Scientist: The target is a peptidase from Pseudomonadota: MSACAGSEPFALQVIGNSMMPEFPDGCIVIIEPDGVIKDGSYVVADTDEEVLLRRARTDGNKWWLEALEPGHPDIPSPGPTSMRGLVIQRAGRRRKDRKYYL

The starting minibinder is: GERLLPFFPKNPKDYLEGLDEQGVSPEDVAELFRAHLEYIADQAKSRKDLEKKFKKQVKNFKKNVKKLPSKLAKEYLKIFLKVVKEVLKEQ

Folding the sequences together gives this model.
């Protein structure tokens, strides 16, 4: 099986501070390509210009992508079809430092 | 994040190529492989299941790494196998 998106979870490193404090610069996340995305899910999402880690939000009709740090405008989204996968774990060296996300 | 590493070009199946194209250091490559393998290990239900899962990971990695130039393939495989051994010992 490929290490790419589509069938098996894969690891990505977060670069930058837009998702502080939850995903600090340099942290590693595990992405499930087939994860069920809900309001508040953390996701890897396509935008017009780049692929970003964001919090997916919905009011039932529309979706948008939020950074956790202030000063990053919300980005409208077509929804889960434009998202490469769900963050299911923030990795950590010791088991106690790992955080699982639903 | 503002960016993710590896930053996928338009085809996410190019994960290993992406690591090289973006100049990801061998140390960071090892940390990505470790995070993946530790996640797999957390899913295992027994030592036997863990070993079965890790054998599958090695087989798949060998298949995927063949897409790379020979020198890079050897380097990434060396890193991957070292991390496999390290994670197995820690379990």
């Amino acid at each position: 099986m490929s290490a790419c998106a589509g069938s098996e979870p894969f690891a990505l490193q977060v670069i930058g501070n837009s998702m502080m404090p939850e995903f600090p610069d340099g942290c590693i996340v595990i992405i499930e390509p087939d994860g069920v995305i809900k309001d508040g899910s953390y996701v890897v999402a396509d935008t017009d210009e780049e692929v970003l880690l964001r919090r997916a939000r919905t009011d039932g009709n529309k979706w948008w992508l939020e950074a956790l740090e202030p000063g990053h405008p919300d980005i409208p989204s077509p929804g889960p079809t434009s998202m490469r996968g769900l963050v299911i774990q923030r990795a950590g060296r010791r088991r106690k430092d790992r955080k699982y996300y639903l | 994040g503002e960016r993710l590493l590896p930053f996928f070009p338009k085809n996410p199946k190019d994960y290993l190529e992406g690591l090289d194209e973006q100049g990801v250091s061998p140390e960071d490559v090892a940390e990505l492989f470790r995070a993946h393998l530790e996640y797999i290990a957390d899913q295992a239900k027994s030592r036997k299941d863990l070993e079965k899962k890790f054998k599958k990971q090695v087989k798949n990695f060998k298949k995927n790494v063949k897409k790379l130039p020979s020198k890079l393939a050897k380097e990434y495989l060396k890193i991957f196998l070292k991390v496999v051994k390290e994670v197995l010992k820690e379990q």

Colleague: All structures and binding outcomes here are computed predictions, and none comes from an assay.

Scientist: What happens with L4T+Y15F? Binder L4, in the strand, rests against target L12, V14, V44 and L53. Y15, in the first helix, meets target F10 and hydrogen-bonds to A11's backbone.

Colleague: Predicted affinity decreases sharply. T4 touches only target L52, and F15 keeps F10 but lacks the hydroxyl for that bond. Either loss could be responsible.

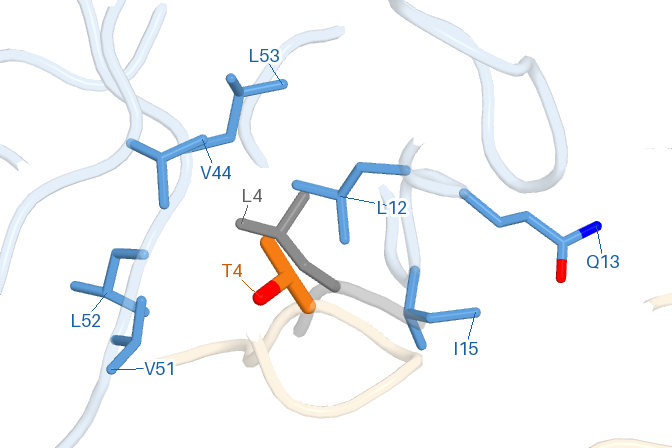
L4T, old side chain gray and new orange, with target residues including L12, V44 and L52 in blue. In every panel, a dashed line is a polar contact in that particular model; the discussion ignores those that don't recur across predictions.

Scientist: And F7I+Q91E, both in loops? F7 contacts target V51, and Q91 hydrogen-bonds to target R95.

Colleague: That is predicted to be tolerated, without displacing the starting design as our template. I7 only grazes target V51 and R84, while E91 forms a salt bridge with R95. The effects may be small or may cancel.

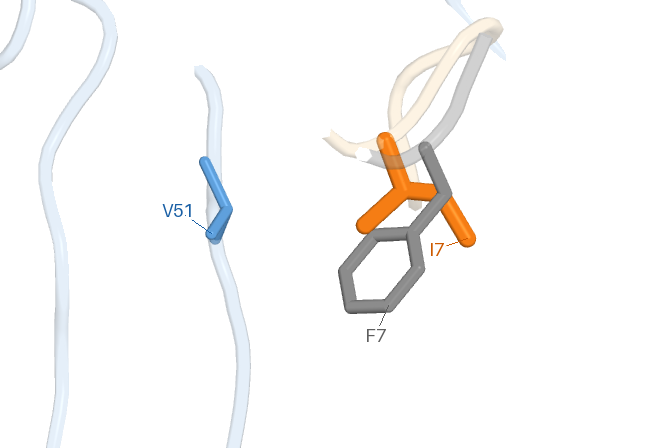
F7I beside target V51.

Scientist: E2D+F7Q replaces F7 again, along with loop residue E2, which touches target S18 and pairs backbones with I15.

Colleague: Predicted affinity hardly moves, so the template stays. D2 hydrogen-bonds to target S18 and N17's backbone, and Q7 just brushes V51. The ring at binder position 7 seems dispensable.

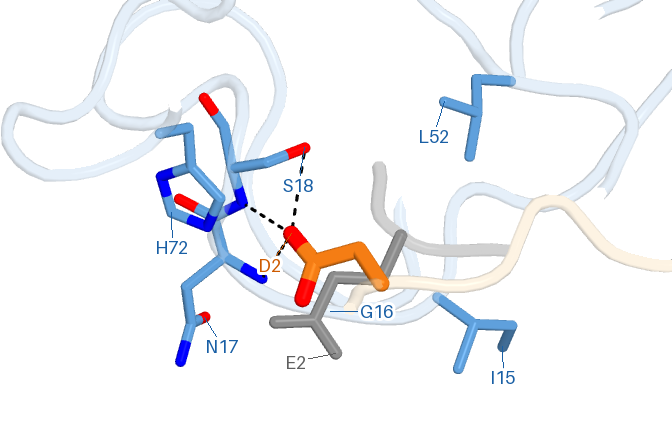
E2D near target I15, N17 and S18.

Scientist: What about P12F+Y15L in the first helix? P12 has no lasting contact, while Y15 holds target F10 and A11.

Colleague: It is computed to be highly unfavorable. F12 scarcely reaches target F10, L15 merely skims A11 and L12, and the binder strand loses backbone bonds to target Q13 and I15. Disturbing this helix may loosen the strand too.

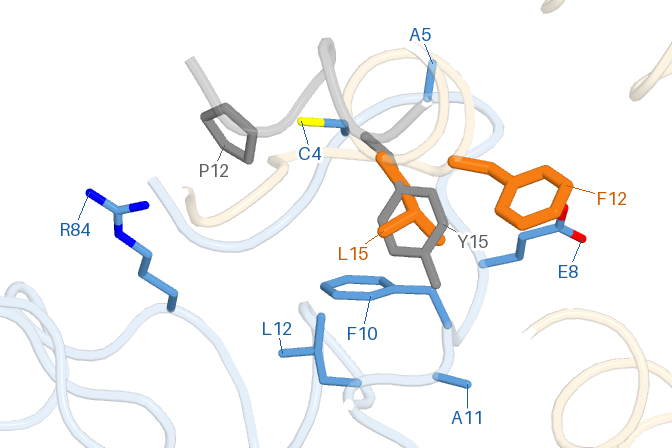
P12F+Y15L with target F10, A11 and L12.

Scientist: E2G+Y15V shortens the side chains facing target S18 and F10. How does it fare?

Colleague: It is far inferior by the score. G2 bonds through its backbone to target I15, L53 and S18, but V15 makes no stable contact. Losing tyrosine is the likelier cause, though it isn't isolated.

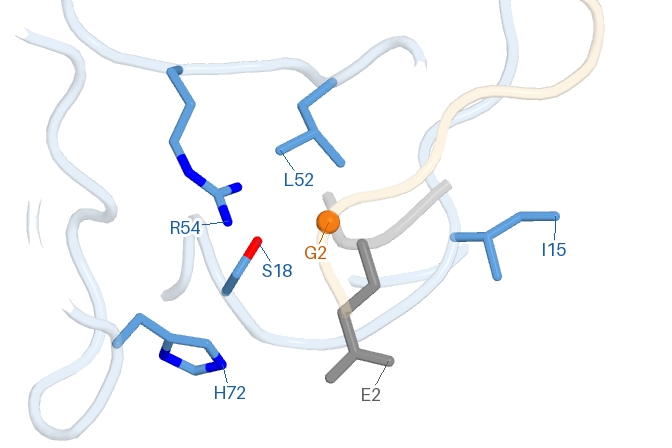
E2G near target I15, S18 and L52.

Scientist: In D14E+D28Q, D14 in the first helix has no steady partner, and D28 in the second only grazes target Q13.

Colleague: Predicted affinity increases, and this becomes the template. E14 still lacks a partner, while Q28 lies against target Q13 and hydrogen-bonds to it. The longer, neutral amide plausibly fits better there, although E14 could contribute indirectly.

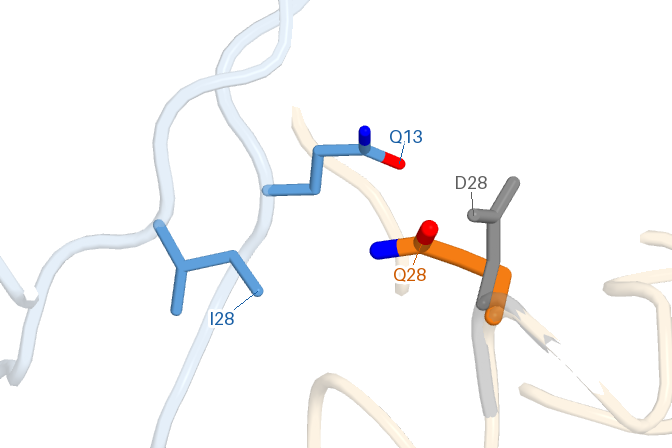
D28Q beside target Q13 and I28.

Scientist: Take E31L+D42Q in the second helix. E31 brushes target I28, while D42 forms salt bridges with target R95 and R98 and hydrogen-bonds to Y100.

Colleague: The pair is predicted to be severely damaging, and the binder docks differently. L31 meets target I28, G92 and R93, while Q42 simply leans on Y100. Removing negative charge near these arginines probably costs an anchor.

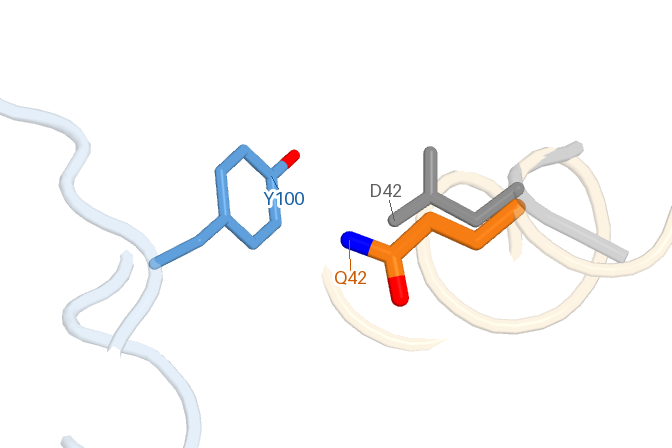
D42Q by target Y100, with the old binder overlaid on the new pose.

Scientist: What of L4V+L32I? L4 now contacts target L12, V14 and V44, and second-helix L32 covers target A11, L12 and I28.

Colleague: Predicted affinity decreases steeply. V4 reaches target L12, Q13, V14 and L53 but loses V44, and I32 retains only I28. Both branch closer to the backbone than leucine, suggesting that shape matters alongside hydrophobicity.

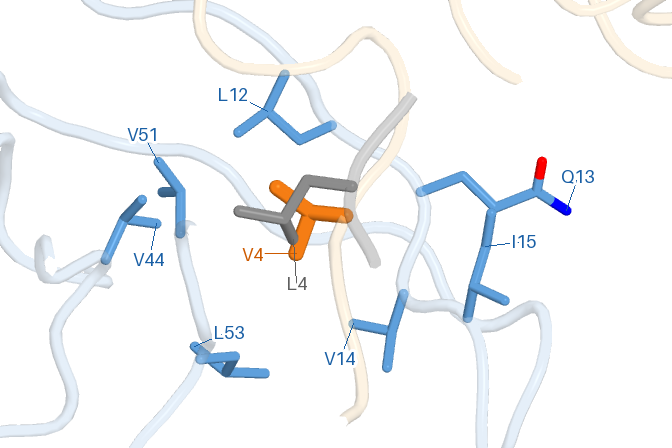
L4V among target L12, V14, V44 and L53.

Scientist: H36N+Q57R changes two neighbors of target E8: H36 in the second helix touches it, and Q57 in the third hydrogen-bonds to it.

Colleague: The variant is about level by the score and isn't kept. N36 bonds to target P9's backbone, and R57 forms a salt bridge with E8. Binder Q28 loses its bond to target Q13, perhaps offsetting any gain.

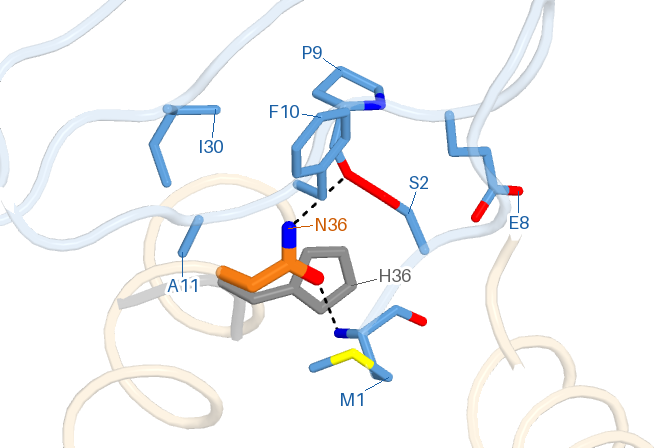
H36N near target E8 and P9.

Scientist: And F8P+P12G? Loop residue F8 rests on target R84, while P12 still has no steady contact.

Colleague: This is predicted to be advantageous, and both changes join the template. P8 nestles against target L12, V44 and V51, and its backbone hydrogen-bonds to R84. G12 has no lasting contact. Proline may shape the loop to this hydrophobic patch while glycine lets the chain adjust, but their contributions aren't separated.

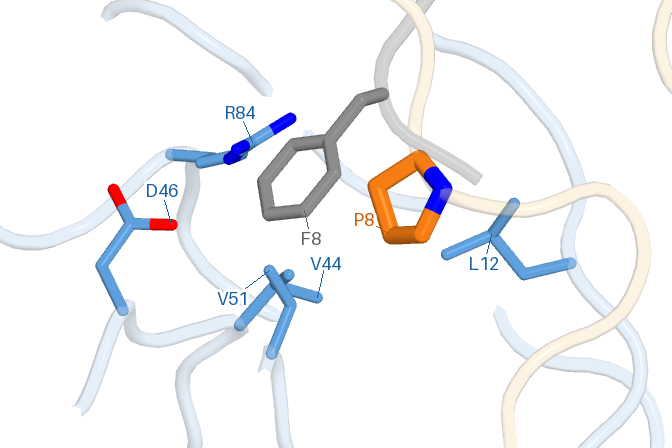
F8P among target L12, V44, V51 and R84.

Scientist: Consider H36R+Y39H in the second helix. H36 now bonds to target P9's backbone, and Y39 spans target P9, I30, I88, Q89 and Y100.

Colleague: Predicted affinity is essentially unchanged, so the template holds. R36 keeps the backbone bond and adds a salt bridge to target E8. H39 retains target P9, I30 and I88 and hydrogen-bonds to Q89, so a smaller ring apparently can serve.

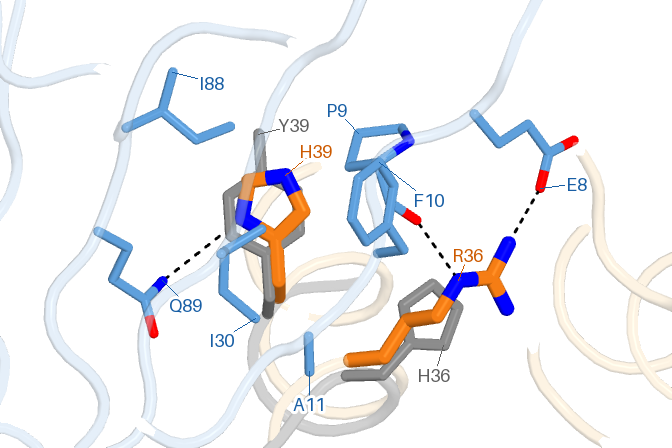
H36R+Y39H with target E8, P9, I30, I88 and Q89.

Scientist: K10R+Y39F removes that same tyrosine's hydroxyl and replaces a loop lysine that skims target G6. What follows?

Colleague: It is predicted to be tolerated, but isn't carried forward. F39 preserves all the tyrosine's packing, suggesting the hydroxyl matters little. R10 sits near the likewise positive target R84 without an evident net cost.

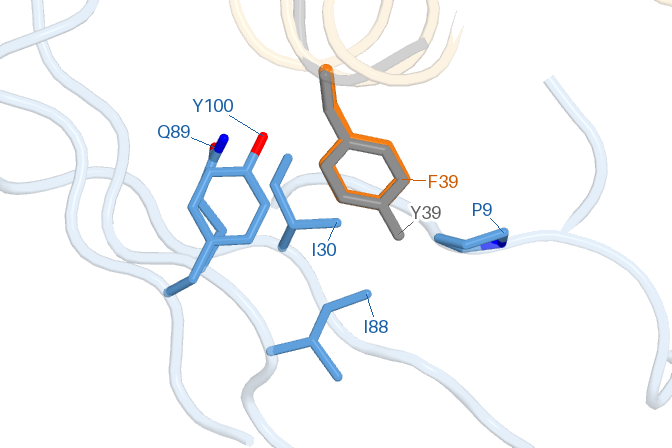
Y39F against target P9, I30, I88, Q89 and Y100.

Scientist: How about P6G+G12A? P6, just past the strand, lies on target L12, and G12 has no partner.

Colleague: That is computed to be strongly unfavorable. G6 hardly reaches target L12, and binder A12 meets target M1. Trading rigid proline for glycine may slacken the loop, though losing glycine at position 12 could also hurt.

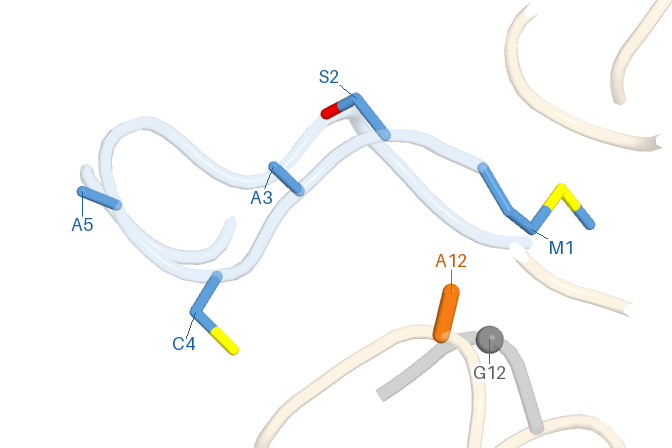
G12A near target M1 through A5.

Scientist: Y39L+D42Q replaces the ring over target I30 and I88 and the acid facing target R95 and R98.

Colleague: Predicted affinity decreases greatly. L39 keeps only target P9, and Q42 loses the salt bridges and barely meets Y100. Leucine probably cannot cover the surface as a flat ring does, and the missing charge is again suspect.

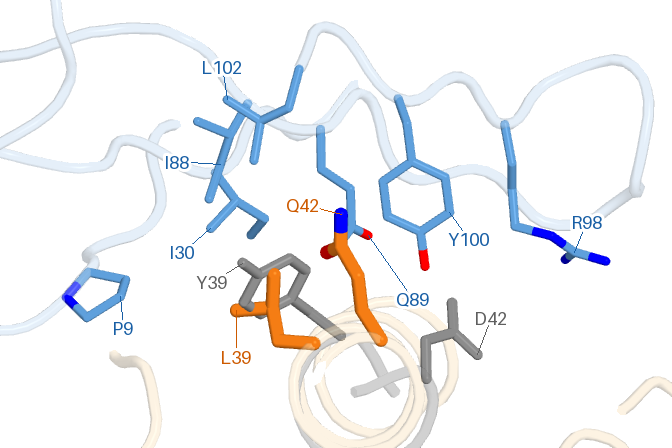
Y39L+D42Q with target P9, I30, I88, R98 and Y100.

Scientist: What does L4T+Y15Q do? L4 sits on target L12, V14 and V44, while Y15 covers target F10 and A11 and bonds to A11's backbone.

Colleague: By the score, it is much inferior. T4 retains only target L12, and Q15 keeps the hydrogen bond but loses the packing. That bond seemingly cannot make up for the lost nonpolar contact.

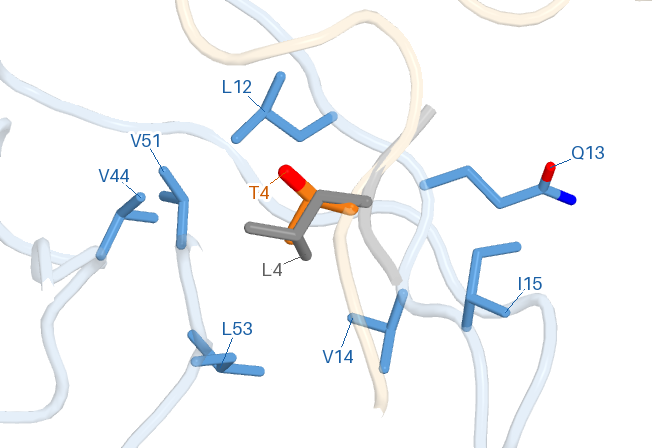
L4T among target L12, V14 and V44.

Scientist: And D42Y+Q43F in the second helix? D42 engages target R95, R98 and Y100, while Q43 grazes Y100.

Colleague: These are predicted to be very damaging together, and the binder sits differently. Y42 touches target L102, and F43 finds no stable partner. Aromatic bulk appears a poor substitute for charge pairing.

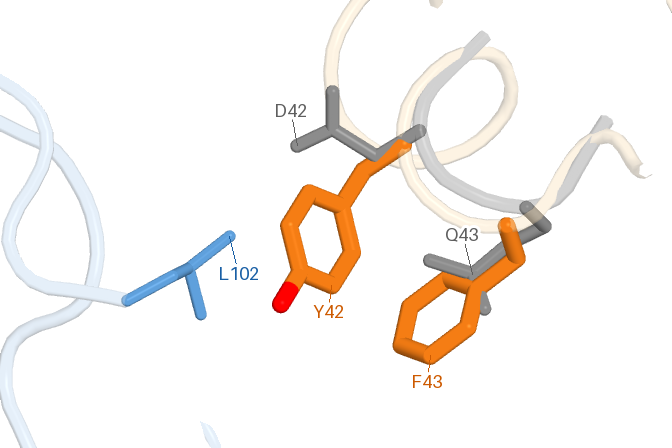
D42Y+Q43F with target L102, the old binder superimposed on the new pose.

Scientist: L4I+G12L puts an isomer where L4 meets target L12, V14 and V44, and enlarges the contact-free G12.

Colleague: Predicted affinity decreases. I4 keeps target L12 and V44 but trades V14 for V51, while binder L12 contacts target M1. Altered branching or lost glycine flexibility may be responsible; the contacts don't settle it.

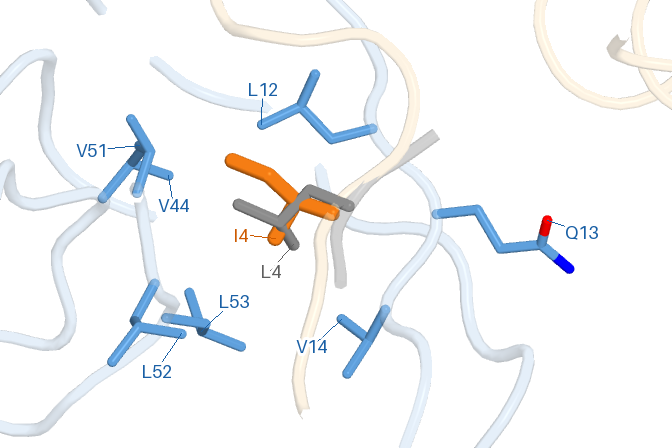
L4I among target L12, V14, V44 and V51.

Scientist: What about L32R+E38Q in the second helix? L32 contacts target A11, L12, Q13 and I28, and E38 forms a salt bridge with target R98.

Colleague: It is computed to be very unfavorable, and the binder shifts. R32 touches target I15 and pairs with D25, while Q38 lies along target R93, R94 and R95. The new salt bridge presumably cannot repay the loss of both leucine's packing and the old charge pair.

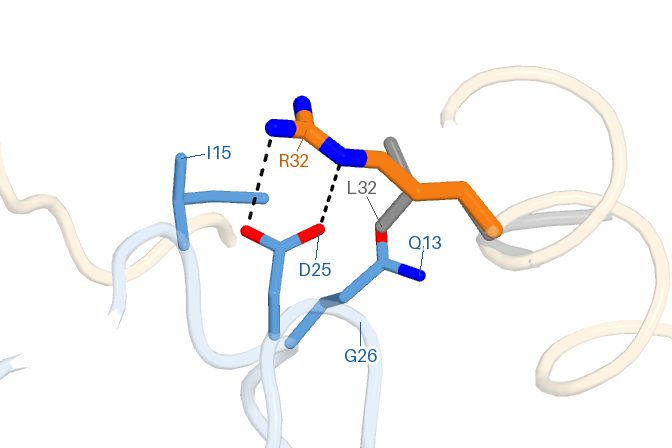
L32R near target Q13, I15 and D25, with the old binder overlaid on the new pose.

Scientist: Which design is best overall?

Colleague: The template carrying F8P+P12G+D14E+D28Q is far superior to the start by the score, with a confidently predicted interface. Its sequence is: GERLLPFPPKNGKEYLEGLDEQGVSPEQVAELFRAHLEYIADQAKSRKDLEKKFKKQVKNFKKNVKKLPSKLAKEYLKIFLKVVKEVLKEQ

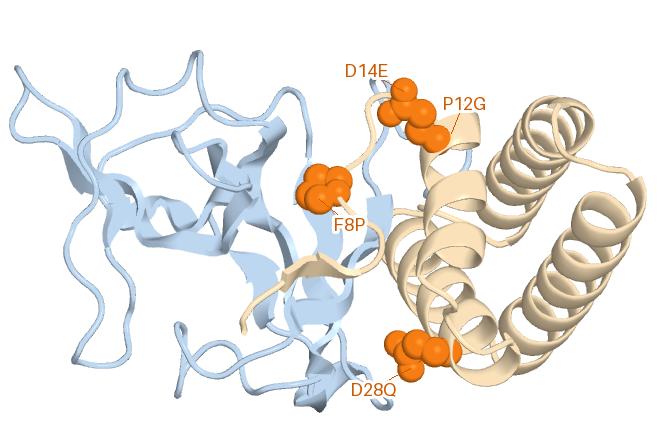
The final complex, target pale blue and binder pale orange, with changed side chains as orange spheres.

Scientist: So what does this target want from a binder?

Colleague: The predictions favor a binder strand whose R3 and L5 pair backbones with target I15 and Q13, with L4, P6 and P8 covering the hydrophobic patch around target L12. They favor glycine at 12 alongside P8, and tyrosine at 15 for both ring and hydroxyl. Along the second helix, they favor glutamine at 28 facing target Q13, leucine at 32, a ring at 39, and acids at 38 and 42 facing the target's arginines. Binder positions 7, 36, 57 and 91 look more permissive.

Since the changes come in pairs, individual preferences remain inferences. Still, the predictions argue against polar or beta-branched replacements for binder L4 and L32, glycine at 6, replacing Y15, removing the ring at 39, and neutralizing D42.